User: What is the starting design, and how does it sit on its target?

The target, a hemerythrin-like domain-containing protein from Sulfurimonas: MFFSFFSSKNQKLVKKWKSEHEEMVISAHKIIAAYSLDDKDSVRKELITLRKLALEHLMLEDIELFKLLREDKDLEENTEEKIREFRDTFRDTKSSLLDFLREYTQEDAQLDKRFFDIFSNIVSVLSKRIDFEENNLYISLEEK

The starting design, a 71-residue minibinder: SDDEANESEIVAVKQTVRPYLKMGGGNPSKRDVRRFKKALRRVLRLIRNGASRKKIEKALKKLARALLKVV

Modelled complex:
């Protein structure tokens, strides 16, 4: 019997995506901490970092999920439905997150209480998306 | 086959990038548009030529950064 020394393709993807989620969460917490210290320069710099992390993660994840739907003949129908549901359900949330980050990374953006209230809501929504991905979608991908 | 997988990824990149472009509200410079187009072509070339996954991922990150400047 031959033992594999490497994780499956999907297990490697999930591990990478979980690591990217951690980076995004750390970045969000840095923004909260900087805002509480009234350190607007750090808030601006970290918003730029978060925007880069978010676009990179979302785009790369979308590409891989799209590939799985097109090329994996052995993909279980339940997993395929979860991928399609995930992409369709979160399309508007993705747009709102990226539009917010675009607006508040402008040089003239006001990092006031309105900014922070909206950002706090965005962090909540992001956390719920991460929880859904890690507890539902990613588990189904790893079982494949 | 490798050719079929590469073409599928090329389609995936193109189809995934298109909706992000529609989200843009700005008027990007011609230089930023040119840099985005170059980054996209590089990603597609690397995929077609069977480059390593690490090279393709690095190019995709550069594409994402170029996309940020045109959206």
């Amino acid at each position: 019997m031959f033992f594999s020394f490497f994780s499956s393709k999907n297990q490697k993807l999930v591990k990478k995506w979980k690591s990217e989620h951690e980076e995004m969460v750390i970045s969000a917490h840095k923004i909260i901490a900087a805002y509480s210290l009234d350190d607007k320069d750090s808030v601006r710099k970290e918003l730029i970092t978060l925007r880069k992390l978010a676009l990179e993660h979302l785009m790369l994840e979308d590409i891989e999920l799209f590939k799985l739907l097109r090329e994996d003949k052995d993909l279980e129908e339940n997993t395929e439905e979860k991928i399609r549901e995930f992409r369709d359900t979160f399309r508007d949330t993705k747009s709102s997150l990226l539009d917010f980050l675009r607006e508040y990374t402008q040089e003239d953006a006001q990092l006031d209480k309105r900014f922070f209230d909206i950002f706090s809501n965005i962090v909540s929504v992001l956390s719920k998306r991460i929880d859904f991905e890690e507890n539902n979608l990613y588990i189904s991908l790893e079982e494949k | 086959s490798d050719d079929e997988a590469n073409e599928s990824e090329i389609v995936a990149v193109k189809q995934t990038v298109r909706p992000y472009l529609k989200m843009g509200g700005g008027n990007p410079s011609k230089r930023d548009v040119r840099r985005f187009k170059k980054a996209l072509r590089r990603v597609l070339r690397l995929i077609r030529n069977g480059a390593s996954r690490k090279k393709i991922e690095k190019a995709l990150k550069k594409l994402a950064r170029a996309l940020l400047k045109v959206v």

Model: The structures and binding effects here are computed, not measured, and may be mistaken. The binder rests its first and third helices on a helical face of the target. Helix 1 covers target Met59, Ile63 and Phe66, with binder Tyr20 hydrogen bonding to target Asp62. Helix 3 runs along target Leu55, Glu56 and Leu60.

User: What do Glu57→Ala and Leu60→Val do to the binder?

Model: Glu57 lies against target Lys16, and binder Leu60 against the target's own Leu60. Predicted affinity decreases sharply. No reliable pose emerges, so the cause is uncertain, though both shorter side chains may fall short of their partners.

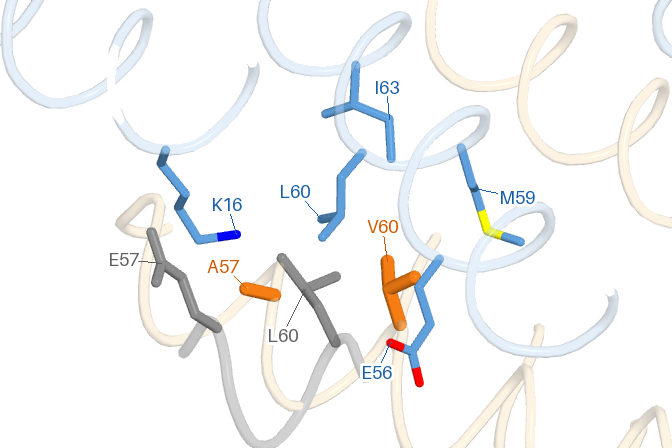
Glu57→Ala and Leu60→Val near target Lys16 and Leu60, with old side chains gray, new ones orange and target residues blue. These views use one predicted model apiece and draw its polar contacts as dashes; a bond that most other predictions lack is treated as absent in the text.

User: What about Leu68→Asp with Val71→Lys?

Model: Leu68 contacts target Arg51, Lys52 and Leu55, while Val71, in the tail, grazes target Arg51 and Arg102. The calculation strongly disfavors this mutant. Asp68 forms a salt bridge with Arg51 and Lys71 a backbone hydrogen bond to Arg102, but binder Leu67 leaves Leu55. Placing charge beside that leucine may cost more than the bridge returns.

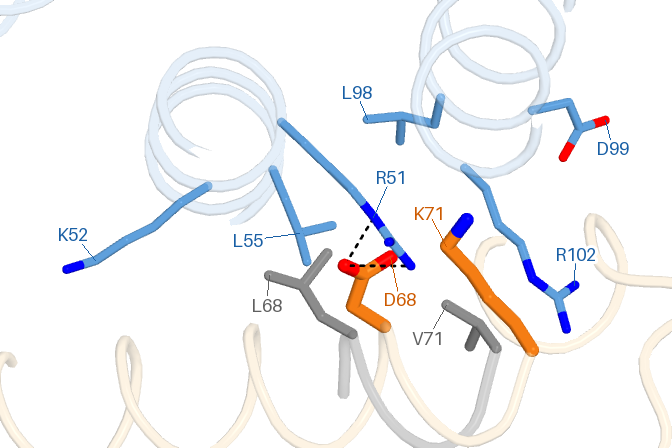
Leu68→Asp and Val71→Lys near target Arg51, Leu55 and Arg102.

User: And Met23→Thr with Lys61→Asn?

Model: Met23 rests on target Ser95 and Leu98, and Lys61 brushes target Glu56. The pair is predicted to destabilize the complex. The binder shifts, with Thr23 meeting target Leu98 and Asp99 and Asn61 hydrogen bonding to target Lys67. That movement obscures each mutation's role.

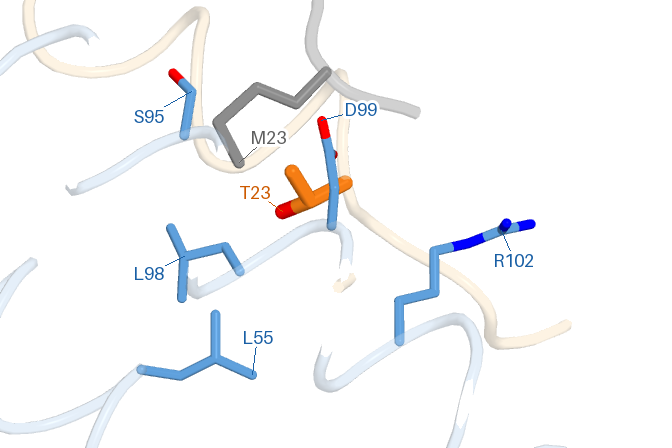
Met23→Thr near target Ser95, Leu98 and Asp99.

User: How do Leu68→Ala and Val71→Ile fare?

Model: Besides its side-chain contacts, Leu68 makes a backbone hydrogen bond to target Arg51, which Val71 only skims. Predicted affinity increases, and this mutant becomes the parent sequence. Ala68 keeps the hydrogen bond, while Ile71 takes over contact with target Leu55. The two may work together, one making room for the other.

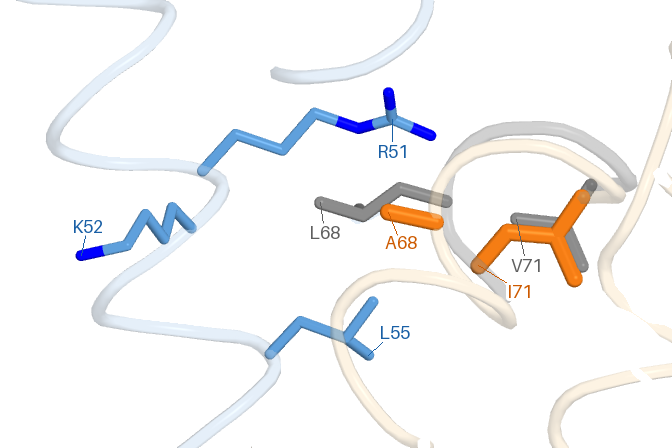
Leu68→Ala and Val71→Ile near target Arg51, Lys52 and Leu55.

User: What happens with Glu9→Pro and Lys61→Arg?

Model: Glu9 pairs with target Lys67, close to target Glu64, and Lys61 lightly touches target Glu56 and Leu60. The mutations are predicted to destabilize the complex greatly. Arg61 bridges to target Glu20 and Glu56 but approaches the positive target Lys16. Pro9 loses the salt bridge and probably distorts helix 1, since proline lacks a backbone amide hydrogen.

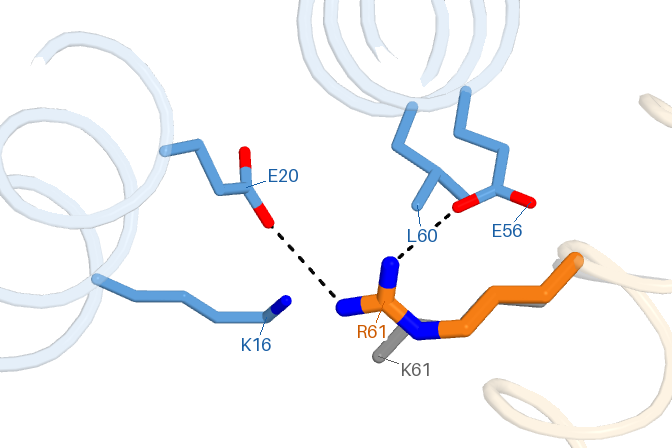
Lys61→Arg near target Lys16, Glu20 and Glu56.

User: And Ala5→Gly with Leu63→Tyr?

Model: Ala5 hardly reaches target Glu71, while Leu63 sits on target Met59. Predicted affinity decreases steeply, and the pose is too uncertain to read. Glycine may loosen the helix, or tyrosine may crowd Met59.

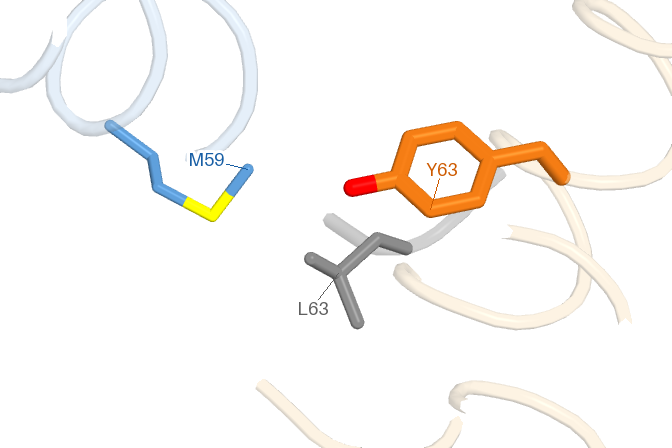
Leu63→Tyr beside target Met59, laid onto the parent's pose.

User: Suppose Ser8→Arg and Val11→Arg come with Ala68→Leu and Ile71→Val?

Model: Ser8 hydrogen bonds to target Glu71, and Val11 touches target Phe66 and Arg70. Ala68 and Ile71 meet target Arg51 and Leu55, respectively. This combination is heavily disfavored by the calculation. Arg8 lies against Arg70 without the hydrogen bond, and Arg11 scarcely touches Phe66. Leu68 regains Leu55 as Val71 loses it. Undoing the earlier gain probably contributes, as may added positive charge near Arg70.

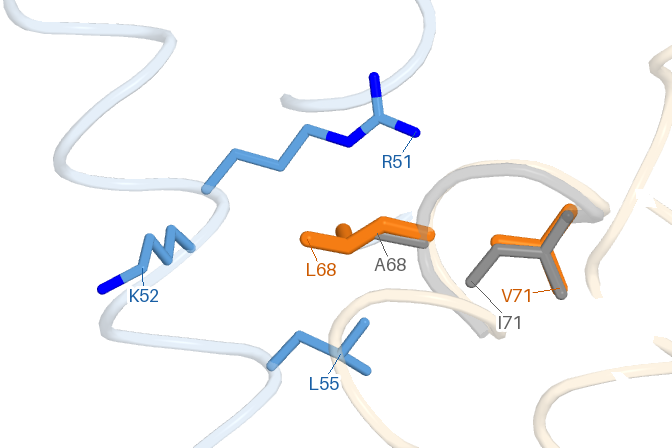
Ala68→Leu and Ile71→Val near target Arg51 and Leu55.

User: What of Ala12→Gly with Ile71→Val?

Model: Ala12 nestles against target Phe66, and Ile71 against target Leu55. A large decrease in predicted affinity follows. Gly12 nearly loses Phe66, and Val71 leaves Leu55, making a backbone hydrogen bond to target Arg51. Each mutation removes a single carbon, which suggests that close nonpolar fit matters at one or both sites.

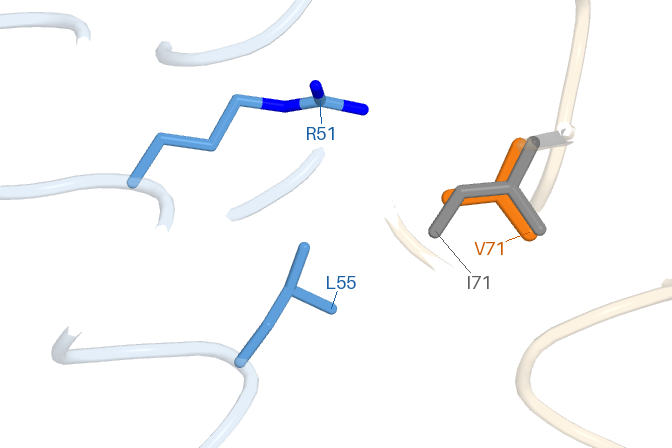
Ile71→Val near target Arg51 and Leu55.

User: How about Ala5→Gly with Lys61→Phe?

Model: Both old residues are peripheral, Ala5 near target Glu71 and Lys61 near target Glu56 and Leu60. The mutant is predicted to destabilize the complex severely. No dependable pose is found. Gly5 is shared with an earlier disfavored mutant, but Phe61 could also be responsible.

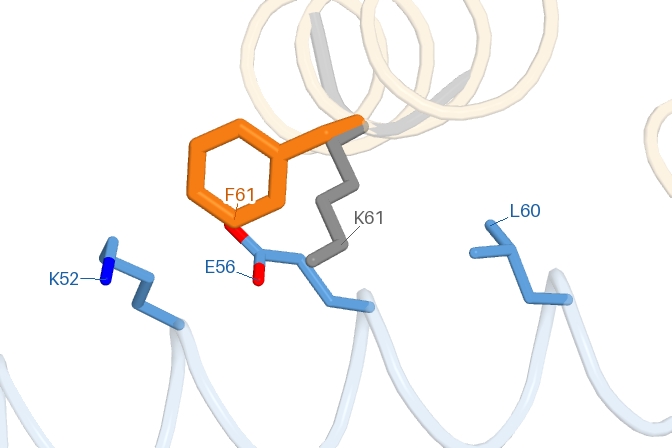
Lys61→Phe near target Glu56 and Leu60, laid onto the parent's pose.

User: What comes of Gln15→Lys, Arg53→His, Glu57→Asp and Lys61→Tyr together?

Model: Gln15 lies on target Phe66, Arg53 is near target Lys67, Glu57 pairs with target Lys16, and Lys61 skirts target Glu56 and Leu60. The calculation disfavors the set by a wide margin. With no trustworthy pose, the contacts cannot say why.

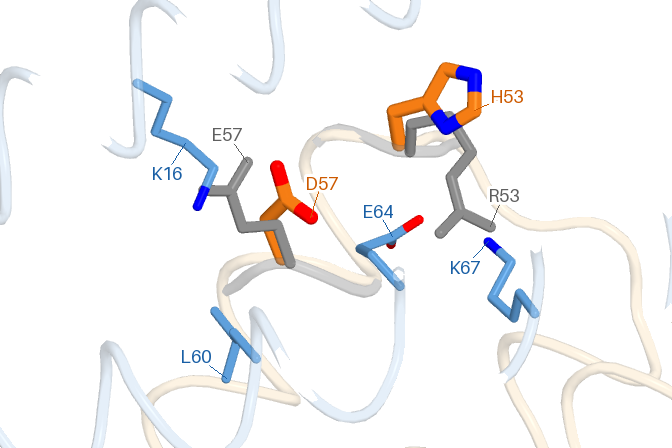
Arg53→His and Glu57→Asp near target Lys16, Glu64 and Lys67, laid onto the parent's pose.

User: And Glu9→Trp with Gly25→Lys?

Model: Glu9 has its salt bridge to target Lys67 beside the like-charged target Glu64. Gly25, in a loop, just reaches target Arg102. This mutant is favored by the calculation and becomes the parent sequence. Trp9 lies along Lys67, and Lys25 forms a salt bridge with target Asp99, although binder Glu57 loses its bridge to target Lys16. Relieved repulsion or the new charge pair could explain the gain.

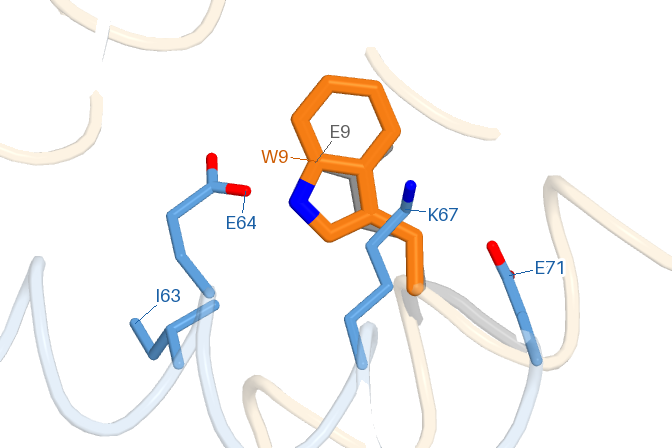
Glu9→Trp near target Glu64 and Lys67.

User: What do Ala5→Tyr and Met23→Phe do?

Model: Ala5 sits at the fringe by target Glu71, and Met23 now contacts target Lys94 and Ser95. Predicted affinity decreases substantially. Tyr5 gains little contact, Phe23 settles on target Ser95 and Leu98, and binder Lys25 loses target Asp99. The rigid ring may displace the neighboring loop.

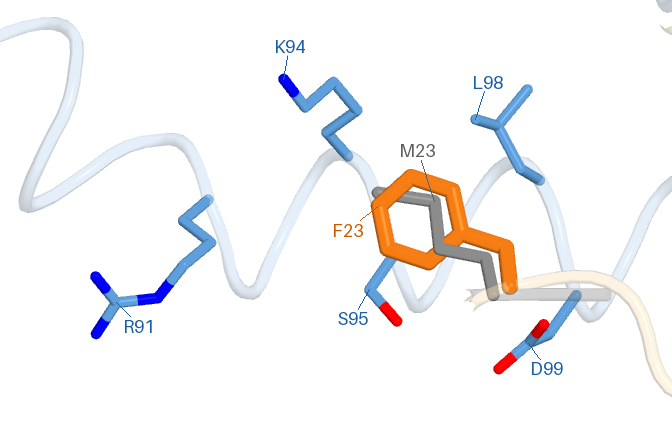
Met23→Phe near target Lys94, Ser95, Leu98 and Asp99.

User: And Val11→Trp with Ile71→Tyr?

Model: Val11 touches target Phe66 and Arg70, while Ile71 covers target Leu55. The pair is disfavored by the calculation. Trp11 keeps the same partners, but Tyr71 moves to target Leu98 and hydrogen bonds to target Asp99. Leaving Leu55 may outweigh those additions.

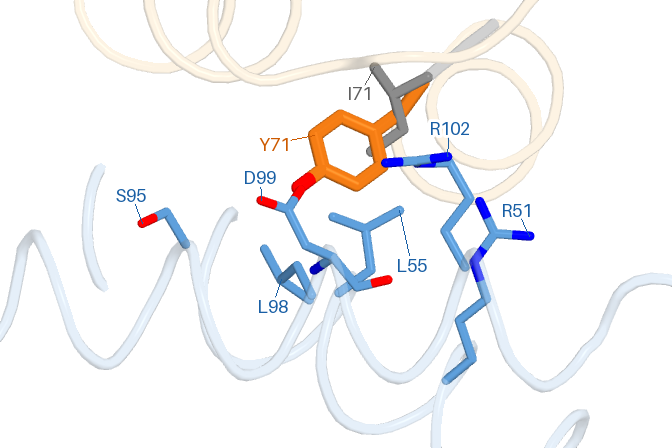
Ile71→Tyr near target Leu55, Leu98 and Asp99.

User: What about Thr16→Val, Pro19→Glu, Lys30→Arg and Ala64→Ser?

Model: Thr16 meets target Asp62 and Ile63, and Ala64 meets target Glu56 and Met59. Pro19 and Lys30 have no lasting target partner. The set is predicted to stabilize the complex and is carried forward as the parent sequence. Val16 keeps the same neighbors, Glu19 bridges to target Arg87, Ser64 adds target Leu55, and Arg30 stays clear. Valine may suit Ile63 better, and removing proline may steady helix 1, but no contribution is isolated.

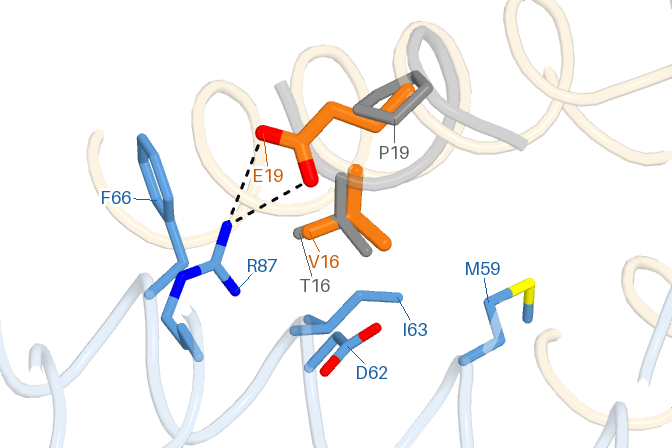
Thr16→Val and Pro19→Glu near target Asp62, Ile63 and Arg87.

User: How do Leu60→Trp and Arg65→Met fare?

Model: Binder Leu60 faces target Leu60, and Arg65 pairs with target Glu56 beside target Lys52. Predicted affinity decreases markedly. Trp60 spreads across target Met59, Leu60 and Ile63, Met65 disengages, and binder Arg53 loses its salt bridge to target Glu64. The bulky ring may pry helix 3 away, or the lost charge pairs may matter.

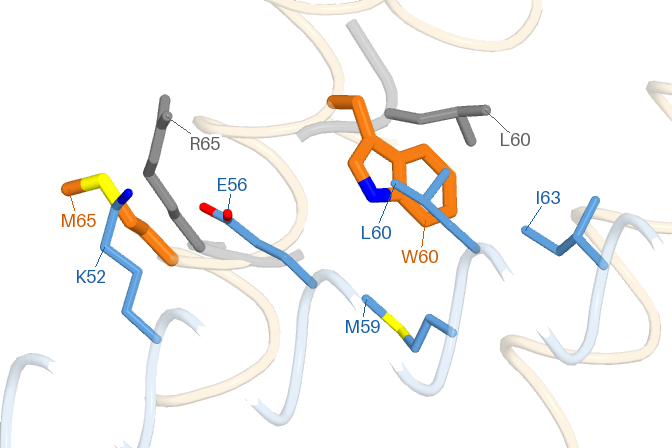
Leu60→Trp and Arg65→Met near target Lys52, Glu56, Leu60 and Ile63.

User: What if Trp9→Glu comes with Gln15→Glu?

Model: Trp9 rests on target Lys67, and Gln15 on target Phe66. Predicted affinity is essentially unchanged, and the parent sequence stays. Glu9 recovers its bridge to Lys67, and Glu15 retains Phe66. Tryptophan thus seems dispensable, hinting that binder Lys25 mattered in their shared gain, unless Glu15 compensates here.

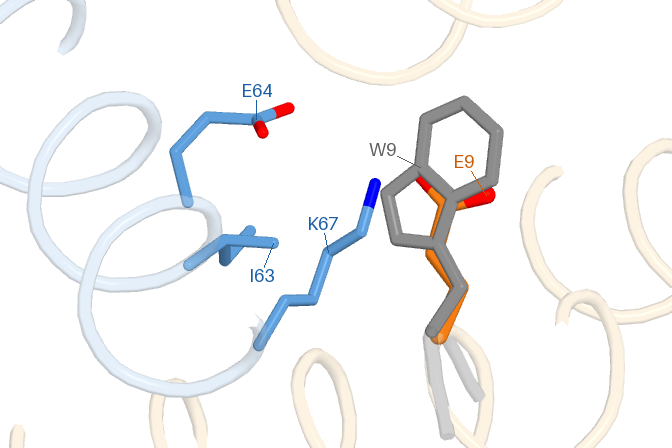
Trp9→Glu near target Glu64 and Lys67.

User: And Val16→Phe with Met23→Thr?

Model: Val16 fits against target Asp62 and Ile63, and Met23 against target Lys94 and Ser95. The calculation strongly disfavors the pair. It yields no credible pose. Phenylalanine may be too large for this central site, though Thr23 also appeared in an earlier disfavored mutant.

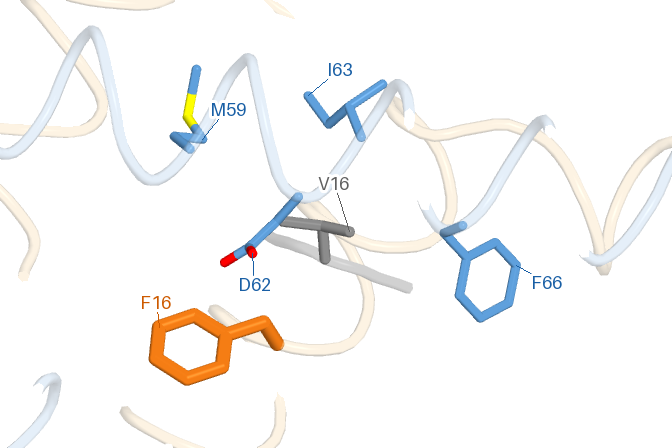
Val16→Phe near target Asp62, Ile63 and Phe66, laid onto the parent's pose.

User: What happens with Arg53→Tyr and Arg65→Met?

Model: Arg53 bridges to target Glu64 near target Lys9 and Lys67, while Arg65 bridges to target Glu56 near target Lys52. The calculation is about neutral, so neither mutation is kept. Tyr53 hydrogen bonds to Glu64, and Met65 only brushes Lys52. Each arginine's attraction may be offset by nearby positive charge. Tolerance of Met65 here also points toward binder Trp60 as the earlier problem.

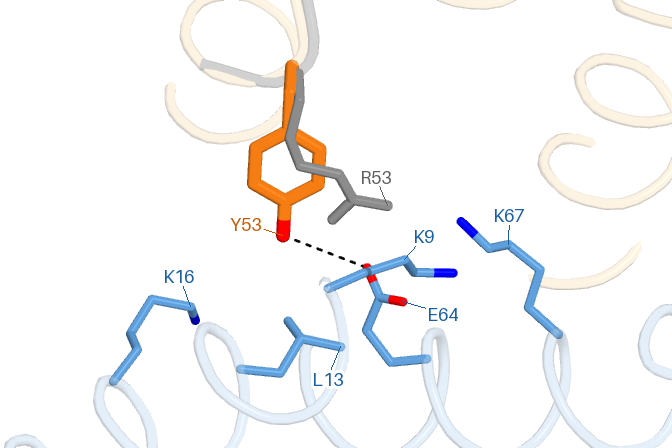
Arg53→Tyr near target Lys9, Glu64 and Lys67.

User: And Arg53→Phe, Glu57→Asp, Ser64→Ala and Leu67→Trp?

Model: Arg53 pairs with target Glu64, and Glu57 grazes target Lys16. Ser64 contacts target Leu55, Glu56 and Met59, while Leu67 skims Leu55 and Met59. Together the mutations are predicted to destabilize the complex considerably. Phe53 loses Glu64, Asp57 bridges to Lys16, and Ala64 keeps only Glu56. Trp67 occupies target Leu55, Met59 and Leu98, while binder Tyr20 loses Leu55 and Leu98, suggesting that the two rings compete for space.

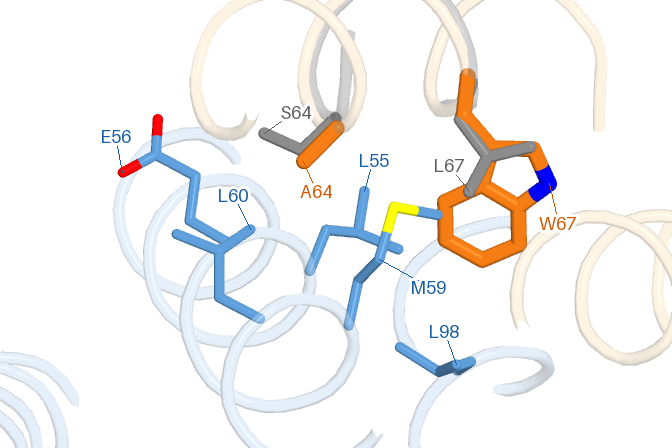
Ser64→Ala and Leu67→Trp near target Leu55, Met59 and Leu98.

User: Which design is best overall?

Model: It is the parent sequence carrying Glu9→Trp, Thr16→Val, Pro19→Glu, Gly25→Lys, Lys30→Arg, Ala64→Ser, Leu68→Ala and Val71→Ile. Its predicted affinity is far above the starting design's, and its interface is modelled with confidence.

Its sequence is: SDDEANESWIVAVKQVVREYLKMGKGNPSRRDVRRFKKALRRVLRLIRNGASRKKIEKALKKLSRALAKVI

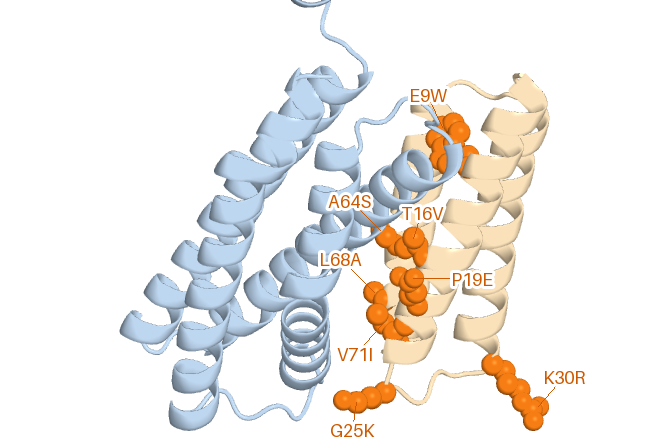
The final complex, with the target pale blue, the binder pale orange and side chains that differ from the start as orange spheres.

User: So what does this target want from a binder?

Model: The predictions favor a closely fitted nonpolar center on target Leu55, Met59, Leu60, Ile63 and Phe66. Binder Tyr20, never mutated, appears to anchor it, reaching from target Leu55 to Leu98 and hydrogen bonding to target Asp62. Around it, the favored binder has small residues at 12, 64 and 68, medium aliphatic ones at 16, 60, 63 and 71, and flexible methionine at 23.

At the rim, favored mutants pair binder Glu19 with target Arg87 and binder Lys25 with target Asp99. Binder positions 9, 15, 53 and 65 tolerate some substitutions, whereas every mutant altering Glu57 or Lys61 is disfavored.

The predictions argue against glycine or proline in helix 1, charge beside target Leu55, and large rings at binder positions 16, 23, 60, 63, 67 or 71. These are inferences from combined mutations, but they suggest that added contacts help only when the existing fit survives.